Interviewer: What is the target?

Designer: A cupin type-2 domain-containing protein from Actinomycetes, or possibly one domain of it.

Interviewer: The target sequence is MSAPSLGQHVMVGKLPTTFEVLADQVADAYSVVRQIIPPAVLMLPHTHENEDQVAIVLRGHLGVLVGAREWTVGPGEIAVRPRGLVHSVWNATSEDVEILEITSPGGFEHYFVSMGDLTARDALAQAPQLAAEWRISQSPEIAARLAEQFGVAL

The starting binder, an 80-residue minibinder, is DEDEDDDDDEEFDEEDSKKGGKGFKYVLKLLKKNNFDDDDEFDDEDDEEYGLTPKEKKVAKKHYRHLRRVIKRIIKEREK

Predicted complex (target, then binder):
């Protein structure tokens, strides 16, 4: 439905999100959003068929799952989340985590703006269909394990 | 410097964008190595492990410099 504008702000679920680089600025090579991950928030573990993602942590300490590996990423550090591997991020701390989310190739900003629209319309029940359209598979059983382990929630 | 290149937008063509996977991993290596400062030093260490041609490396370095400028701008805005 919508195309994002540079500098636009949306809520992607619980995450304040700002569009920092749109794919058309870089010949579809990548896109960048800036996100704040509030305390106790867990992103639903998922696997991309078509995208690699990288988080650069600007502030705070981010929990990261990639495949079977779990670790923590702090300010100035990078978490690489390749396509084909399940990944998730969470904030198990009491302070906000702020990241740059770089997605390659470009075009994924349309997924983020679509999630923003679902969030604004209180229609997140449609998020699984949107994920399927983007060939993103979801792993809710892993979510339950991480939630209990780290005291975080979707 | 290359930031003042009048046609920098035109150097992101369709062929270059379709190679995001390998080229993007190289960009990430550069980001980690240079810690977001003005250090633009590029060397040949481990470059062949990414499978990039000289042209592909050139495009990836342009992406790296663009990302670095974006990151520095965001960090600077947060300090104000």
């Amino acid at each position: 439905m919508s195309a994002p504008s540079l500098g636009q702000h949306v809520m992607v679920g619980k995450l304040p999100t700002t569009f920092e680089v749109l794919a058309d600025q870089v010949a579809d090579a990548y896109s960048v959003v800036r996100q704040i991950i509030p305390p106790a928030v867990l992103m639903l573990p998922h696997t991309h068929e078509n995208e690699d993602q990288v988080a650069i942590v600007l502030r705070g300490h981010l929990g990261v799952l990639v495949g079977a590996r779990e670790w923590t990423v702090g300010p100035g550090e990078i978490a690489v989340r390749p396509r084909g591997l399940v990944h998730s991020v969470w904030n198990a701390t009491s302070e906000d985590v702020e990241i740059l989310e770089i997605t390659s190739p470009g075009g994924f900003e349309h997924y983020f703006v679509s999630m923003g629209d679902l969030t604004a319309r209180d229609a997140l029940a449609q998020a699984p269909q949107l994920a399927a359209e983007w060939r993103i598979s979801q792993s809710p059983e892993i979510a339950a394990r991480l939630a209990e382990q780290f005291g975080v929630a979707l | 410097d290359e930031d003042e290149d009048d046609d920098d937008d035109e150097e992101f063509d369709e062929e270059d964008s379709k190679k995001g996977g390998k080229g993007f991993k190289y960009v990430l290596k550069l980001l980690k190595k240079n810690n977001f400062d003005d250090d633009d030093e590029f060397d040949d260490e481990d470059d062949e492990e990414y499978g990039l041609t000289p042209k592909e490396k050139k495009v990836a370095k342009k992406h790296y410099r663009h990302l670095r400028r974006v990151i520095k701008r965001i960090i600077k805005e947060r300090e104000k």

Where does it sit?

Designer: Its first and third helices lie against the target's strands, which present Val54, Ile56, Ile78, Val80, Leu100 and Ile102, and beside a target loop running from Val26 to Tyr30. Every structure and binding effect here is a computer model's judgment, not a measurement.

Interviewer: Take F24N. Binder Phe24 rests on target Ile102 and Ser104. Does the mutant bind less well than the starting design?

Designer: Yes, it is predicted to bind less well, and no reliable binding position emerges. Small, polar asparagine probably cannot replace the ring's hydrophobic cover.

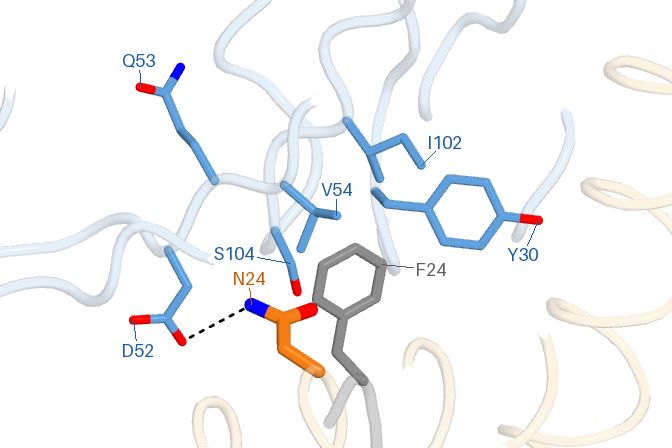
F24N near target Val54, Ile102 and Ser104, with the old side chain gray, the new one orange and target residues blue. These views use one predicted model apiece and draw its polar contacts as dashes; the text goes by what most predictions agree on, which may be fewer bonds.

Interviewer: Does F24L, replacing that same ring, weaken or strengthen binding?

Designer: It weakens predicted binding, again leaving the placement uncertain. Leucine is hydrophobic but smaller, so this design may depend on the ring's breadth.

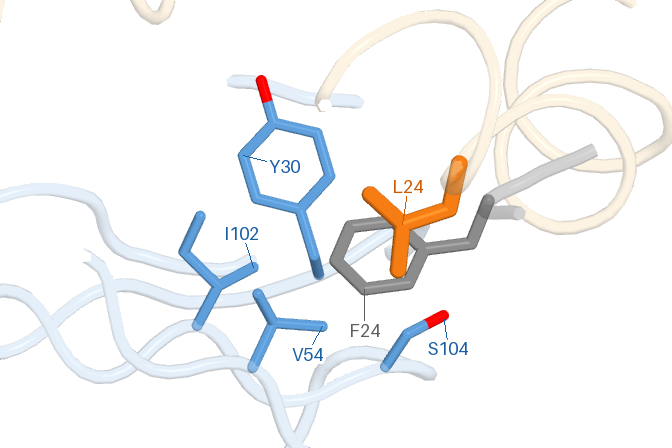
F24L near target Tyr30, Val54, Ile102 and Ser104.

Interviewer: Binder Leu28 sits against target Val54 and Val80. Would L28K strengthen the grip?

Designer: No, the modelled grip weakens, with no convincing arrangement of the two proteins. Burying a charge against two valines is probably costly.

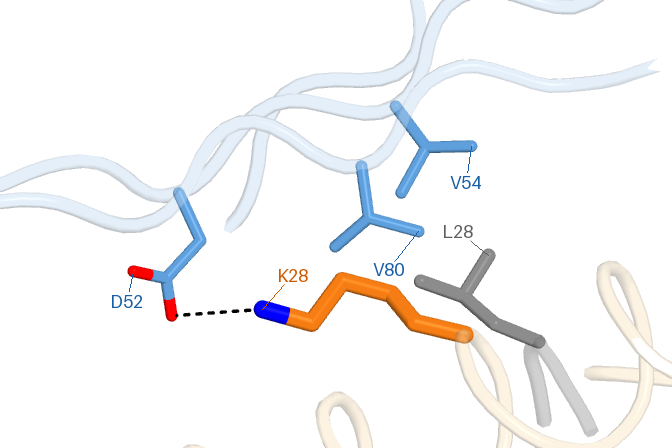
L28K near target Asp52, Val54 and Val80.

Interviewer: Binder Ser17 touches target Ala27, Asp28 and Ala29, hydrogen-bonding to Ala27's backbone. Binder His66 touches target Val21 and Val26 and hydrogen-bonds to Tyr30. Would S17G with H66F make the binder better?

Designer: Probably, yes, and this mutant becomes the working design. Gly17 only grazes the target loop, Phe66 lies on both valines, and binder His63 takes over hydrogen bonding to target Tyr30. A nonpolar ring plausibly suits those valines, but I can't divide the credit between the mutations.

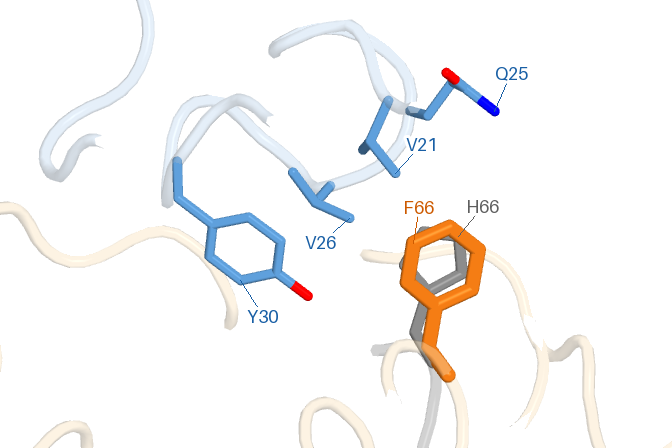
H66F near target Val21, Gln25, Val26 and Tyr30.

Interviewer: In this background binder Phe24 leans on target Ile102. Does the F24L mutant bind less well than the working design?

Designer: No, it is expected to bind about as well, though Phe24 stays. Leucine merely brushes target Ser104. Perhaps the two adopted mutations make the interface less reliant on this ring.

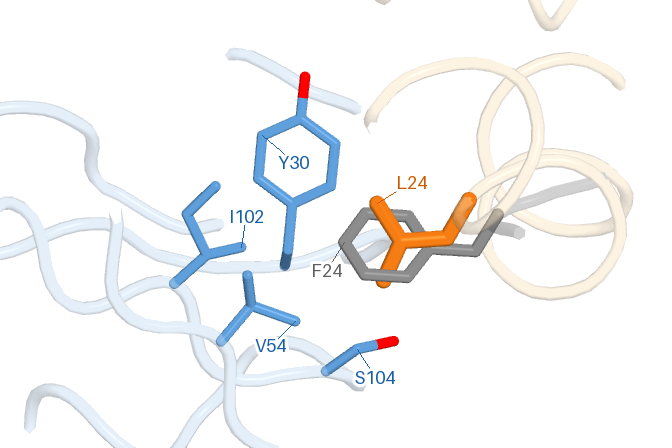
F24L near target Tyr30, Val54, Ile102 and Ser104.

Interviewer: Binder Ile74 contacts target Glu20, Arg34 and Leu100. Does I74S weaken or strengthen binding?

Designer: Neither; predicted binding is steady, and Ile74 remains. Serine keeps the Leu100 contact, binder Ile71 reaches target Ile56, and binder Arg73 hydrogen-bonds to target Glu20's backbone, although binder Glu77 nears that like charge. This partly polar patch seems not to need a bulky hydrophobe.

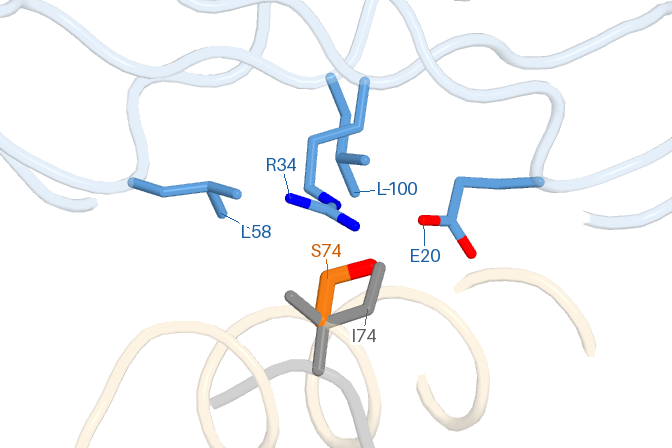
I74S near target Glu20, Arg34, Leu58 and Leu100.

Interviewer: Binder Gly21 has no consistent contact with the target. Would G21Q strengthen the grip?

Designer: Yes, it strengthens modelled binding and joins the working design. Glutamine hydrogen-bonds to the backbone of target Asp28 and rests on Ala29 and Pro105. Binder Arg78 also gains a hydrogen bond to target Leu58's backbone. Glutamine likely bridges a gap to the loop, and it favors a helix more than glycine does.

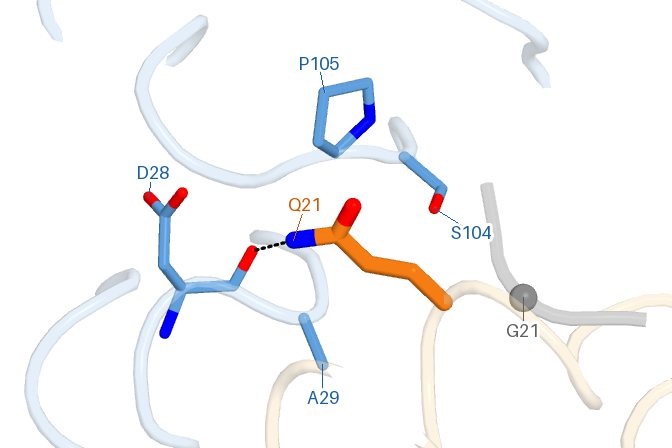
G21Q near target Asp28, Ala29, Ser104 and Pro105.

Interviewer: Besides that bond, binder Arg78 lies against target Leu58 and forms a salt bridge with Glu98, close to the positive Arg59. Would R78Q make the binder better?

Designer: Probably not; it looks unchanged, so arginine stays. Glutamine hydrogen-bonds to target Glu98. Relief from repulsion by Arg59 may offset the lost salt bridge.

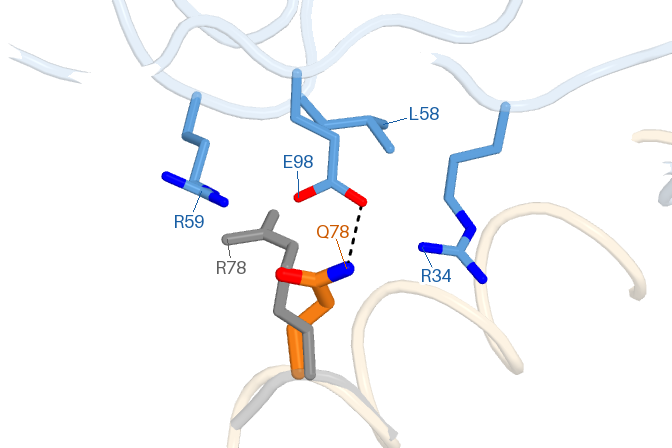
R78Q near target Arg34, Leu58, Arg59 and Glu98.

Interviewer: Binder Leu31 only skims target Ile56 and Ile78. Does the L31Q mutant bind less well?

Designer: Yes, far less well by prediction. Glutamine just grazes Ile56, while binder Leu28 loses target Val80 and binder Arg78 loses its bond to target Leu58. A polar amide may be poorly accommodated beside those isoleucines, so even a light contact can matter.

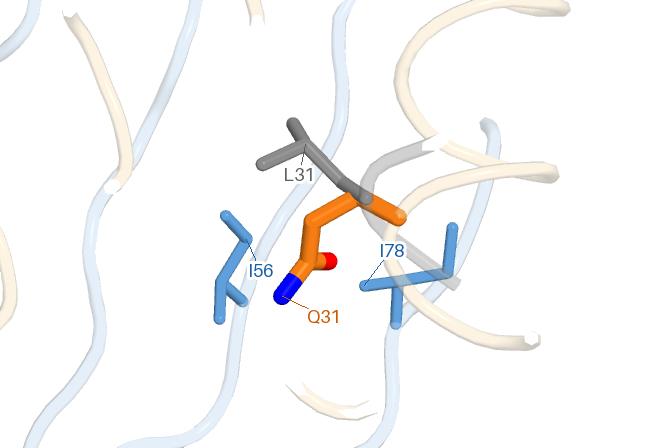
L31Q near target Ile56 and Ile78.

Interviewer: Binder Leu28 sits on target Val54 and Val80, and binder Phe66 on target Val21 and Val26. Does L28I with F66L weaken or strengthen binding?

Designer: The pair weakens computed binding. Ile28 keeps target Val54 and trades Val80 for Ile78, while Leu66 makes only glancing contact with target Val21, Val26 and Tyr30. Losing the ring's coverage is a plausible cause, but neither mutation is isolated.

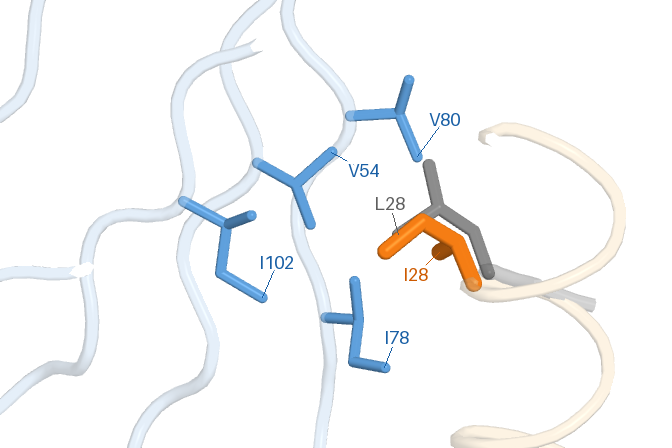
L28I near target Val54, Ile78, Val80 and Ile102.

Interviewer: Binder His63 rests on target Tyr30 and hydrogen-bonds to it, and binder Ile71 touches target Leu100. Would H63W with I71T strengthen the grip?

Designer: No, the predicted grip is much weaker, and the binder has no dependable placement. Tryptophan could crowd the loop, and threonine offers Leu100 less hydrophobic surface. Either or both could be responsible.

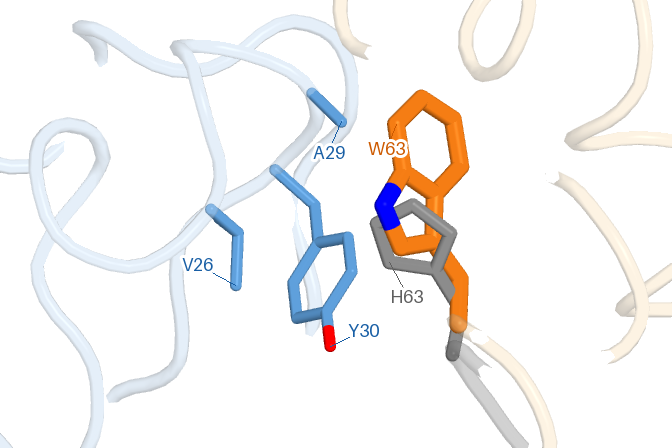
H63W near target Val26, Ala29 and Tyr30.

Interviewer: Phe12, in a binder loop, lies on target Val26. Would F12Y make the binder better?

Designer: Probably not; it looks worse. Tyrosine still lies on Val26, so the contacts don't explain the drop.

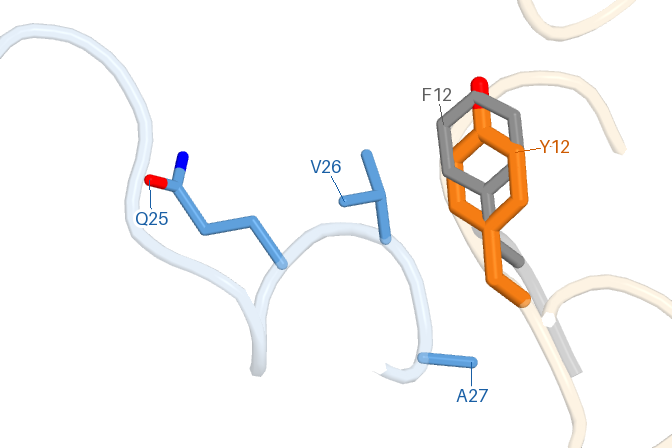
F12Y near target Gln25, Val26 and Ala27.

Interviewer: Now L28V, where the binder's leucine meets target Val54 and Val80. Does this mutant bind less well?

Designer: No, it is predicted to bind better, and it becomes the working design. Valine touches only Val54, and binder Arg78 loses its backbone bond to target Leu58. Those losses don't account for a gain, though a compact hydrophobe might let the helix settle more comfortably.

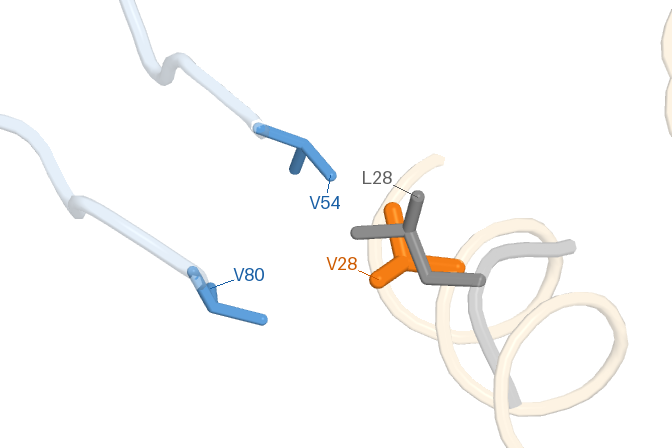
L28V near target Val54 and Val80.

Interviewer: Binder Gly17 brushes target Val26, Ala27 and Ala29, and binder Phe36 rests on target Ile56. Does G17H with F36I weaken or strengthen binding?

Designer: It weakens modelled binding sharply. His17 touches target Ala27 and Asp28, bonding to Ala27's backbone, Ile36 shifts to target Gly76, and binder Leu67 reaches target Ile102. But binder Gln21 loses its hold on target Asp28, Ala29 and Pro105. Histidine may displace it, though losing the Phe36 ring could also hurt.

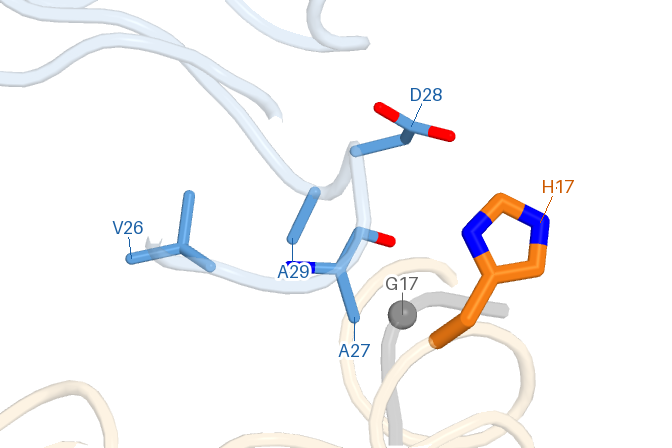
G17H near target Val26, Ala27, Asp28 and Ala29.

Interviewer: Would H63W alone, replacing the histidine bonded to target Tyr30, strengthen the grip?

Designer: No, the expected grip weakens. Tryptophan covers target Ala29 and Tyr30, the binder's backbone at 63 and 67 hydrogen-bonds to Tyr30, and binder Leu67 meets target Ile102. Yet binder Gln21 again loses those three partners. The larger ring probably changes how the binder sits against the loop.

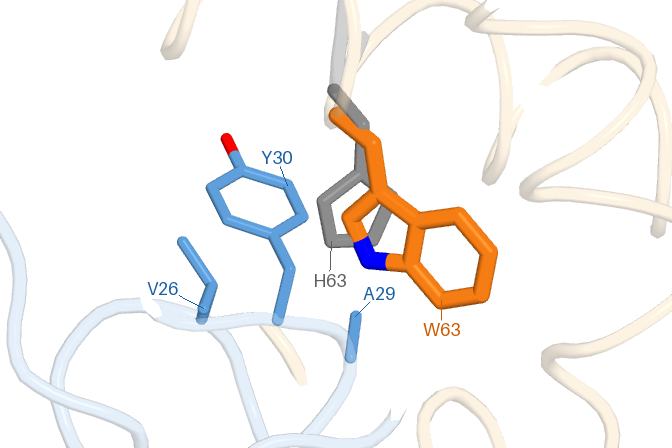
H63W near target Val26, Ala29 and Tyr30.

Interviewer: Binder Lys19 makes no lasting target contact, while binder Phe24 now spans target Tyr30, Val54, Ile102 and Ser104. Would K19I with F24L make the binder better?

Designer: Probably not; it looks unchanged, and neither is kept. Ile19 reaches target Ala29, Leu24 retains only target Val54, and binder Val28 picks up target Val80. Binder Gln21 leaves its usual partners but hydrogen-bonds to target Asp52. The new contacts may compensate for the lost ones.

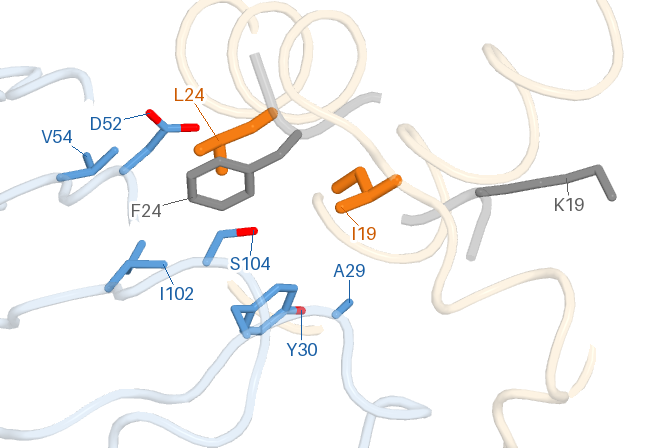
F24L and K19I near target Ala29, Tyr30, Asp52, Val54, Ile102 and Ser104.

Interviewer: Binder Gly17 grazes the target loop, and binder Phe66 covers target Val21, Val26 and Tyr30. Does the G17T and F66M mutant bind less well?

Designer: Yes, much less well in the prediction. Thr17 bonds to target Ala27's backbone, but Met66 keeps only target Val21, and binder Gln21 loses its Asp28, Ala29 and Pro105 contacts. Binder Leu67, Val70 and Ile74 gain target Ile102, Glu20 and Arg34 respectively, apparently without making up the difference. Crowding at 17, the missing ring, or both could explain it.

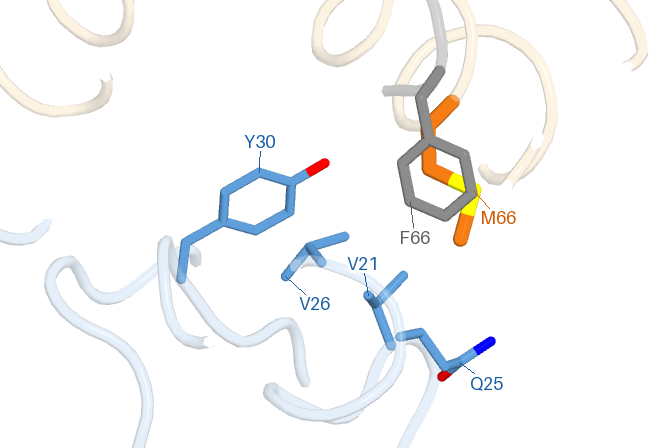
F66M near target Val21, Gln25, Val26 and Tyr30.

Interviewer: Binder Leu31 now lightly touches target Ile78 and Ile102. Does L31F weaken or strengthen binding?

Designer: It weakens predicted binding, even though phenylalanine sits more firmly on Ile78. Taken with the glutamine mutant, that suggests a space suited to a nonpolar side chain of moderate size.

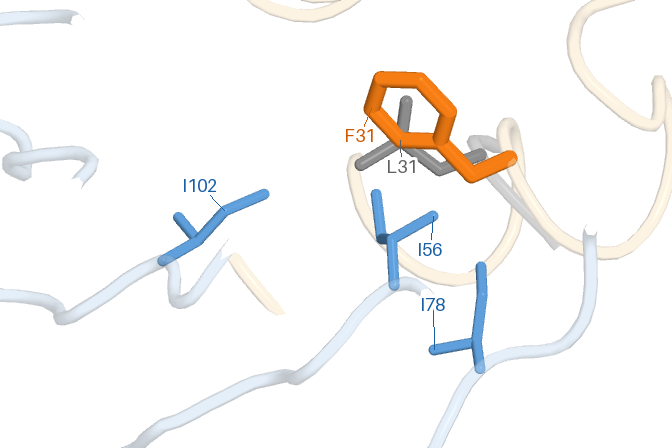
L31F near target Ile56, Ile78 and Ile102.

Interviewer: Binder Lys32 lies against target Ile78. Would K32A strengthen the grip?

Designer: No, modelled binding stays roughly where it was, so lysine remains. Alanine scarcely reaches Ile78, which suggests this contact contributes little.

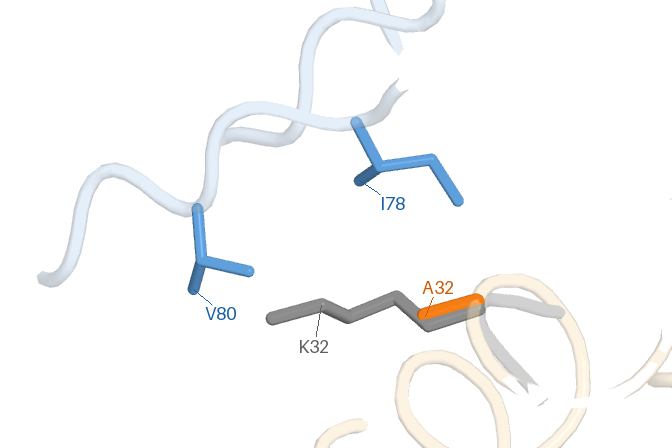
K32A near target Ile78 and Val80.

Interviewer: Which design comes out best overall?

Designer: The one carrying S17G, G21Q, L28V and H66F. It is predicted to bind far better than the start, with a confidently modelled interface.

Its sequence is DEDEDDDDDEEFDEEDGKKGQKGFKYVVKLLKKNNFDDDDEFDDEDDEEYGLTPKEKKVAKKHYRFLRRVIKRIIKEREK

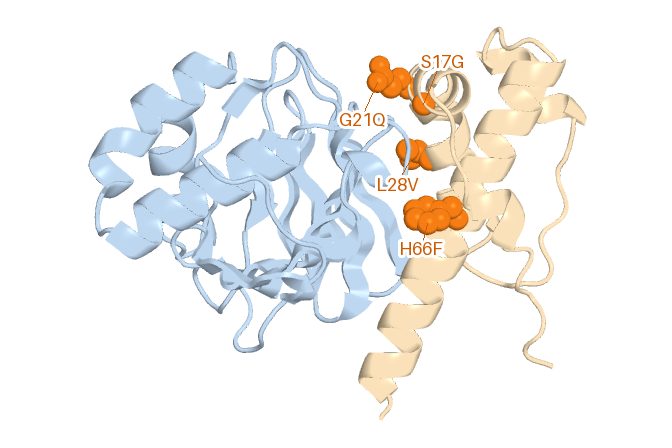
The whole final complex, with the target pale blue, the binder pale orange and side chains that differ from the start as orange spheres.

Interviewer: What does this target want from a binder?

Designer: The predictions favor well-fitted hydrophobes against its strands: valine at binder position 28 on target Val54, leucine at 31 near target Ile78, and phenylalanine at 24, although leucine is tolerated there in the improved backgrounds. Around the target loop they favor Gln21 bonded to target Asp28's backbone, His63 bonded to target Tyr30, and Phe12 on target Val26. They also favor Gly17 with Phe66 over target Val21 and Val26, though neither is assessed alone. Binder Phe36 and Ile71 cover target Ile56 and Leu100, with their individual importance unresolved, while positions 32, 74 and 78 each accept a smaller residue.

They argue against lysine at binder position 28, asparagine at 24, glutamine or phenylalanine at 31, tyrosine at 12 and tryptophan at 63. Above all, be wary of added bulk near the target loop that leaves binder Gln21 without a partner, however many new contacts it brings.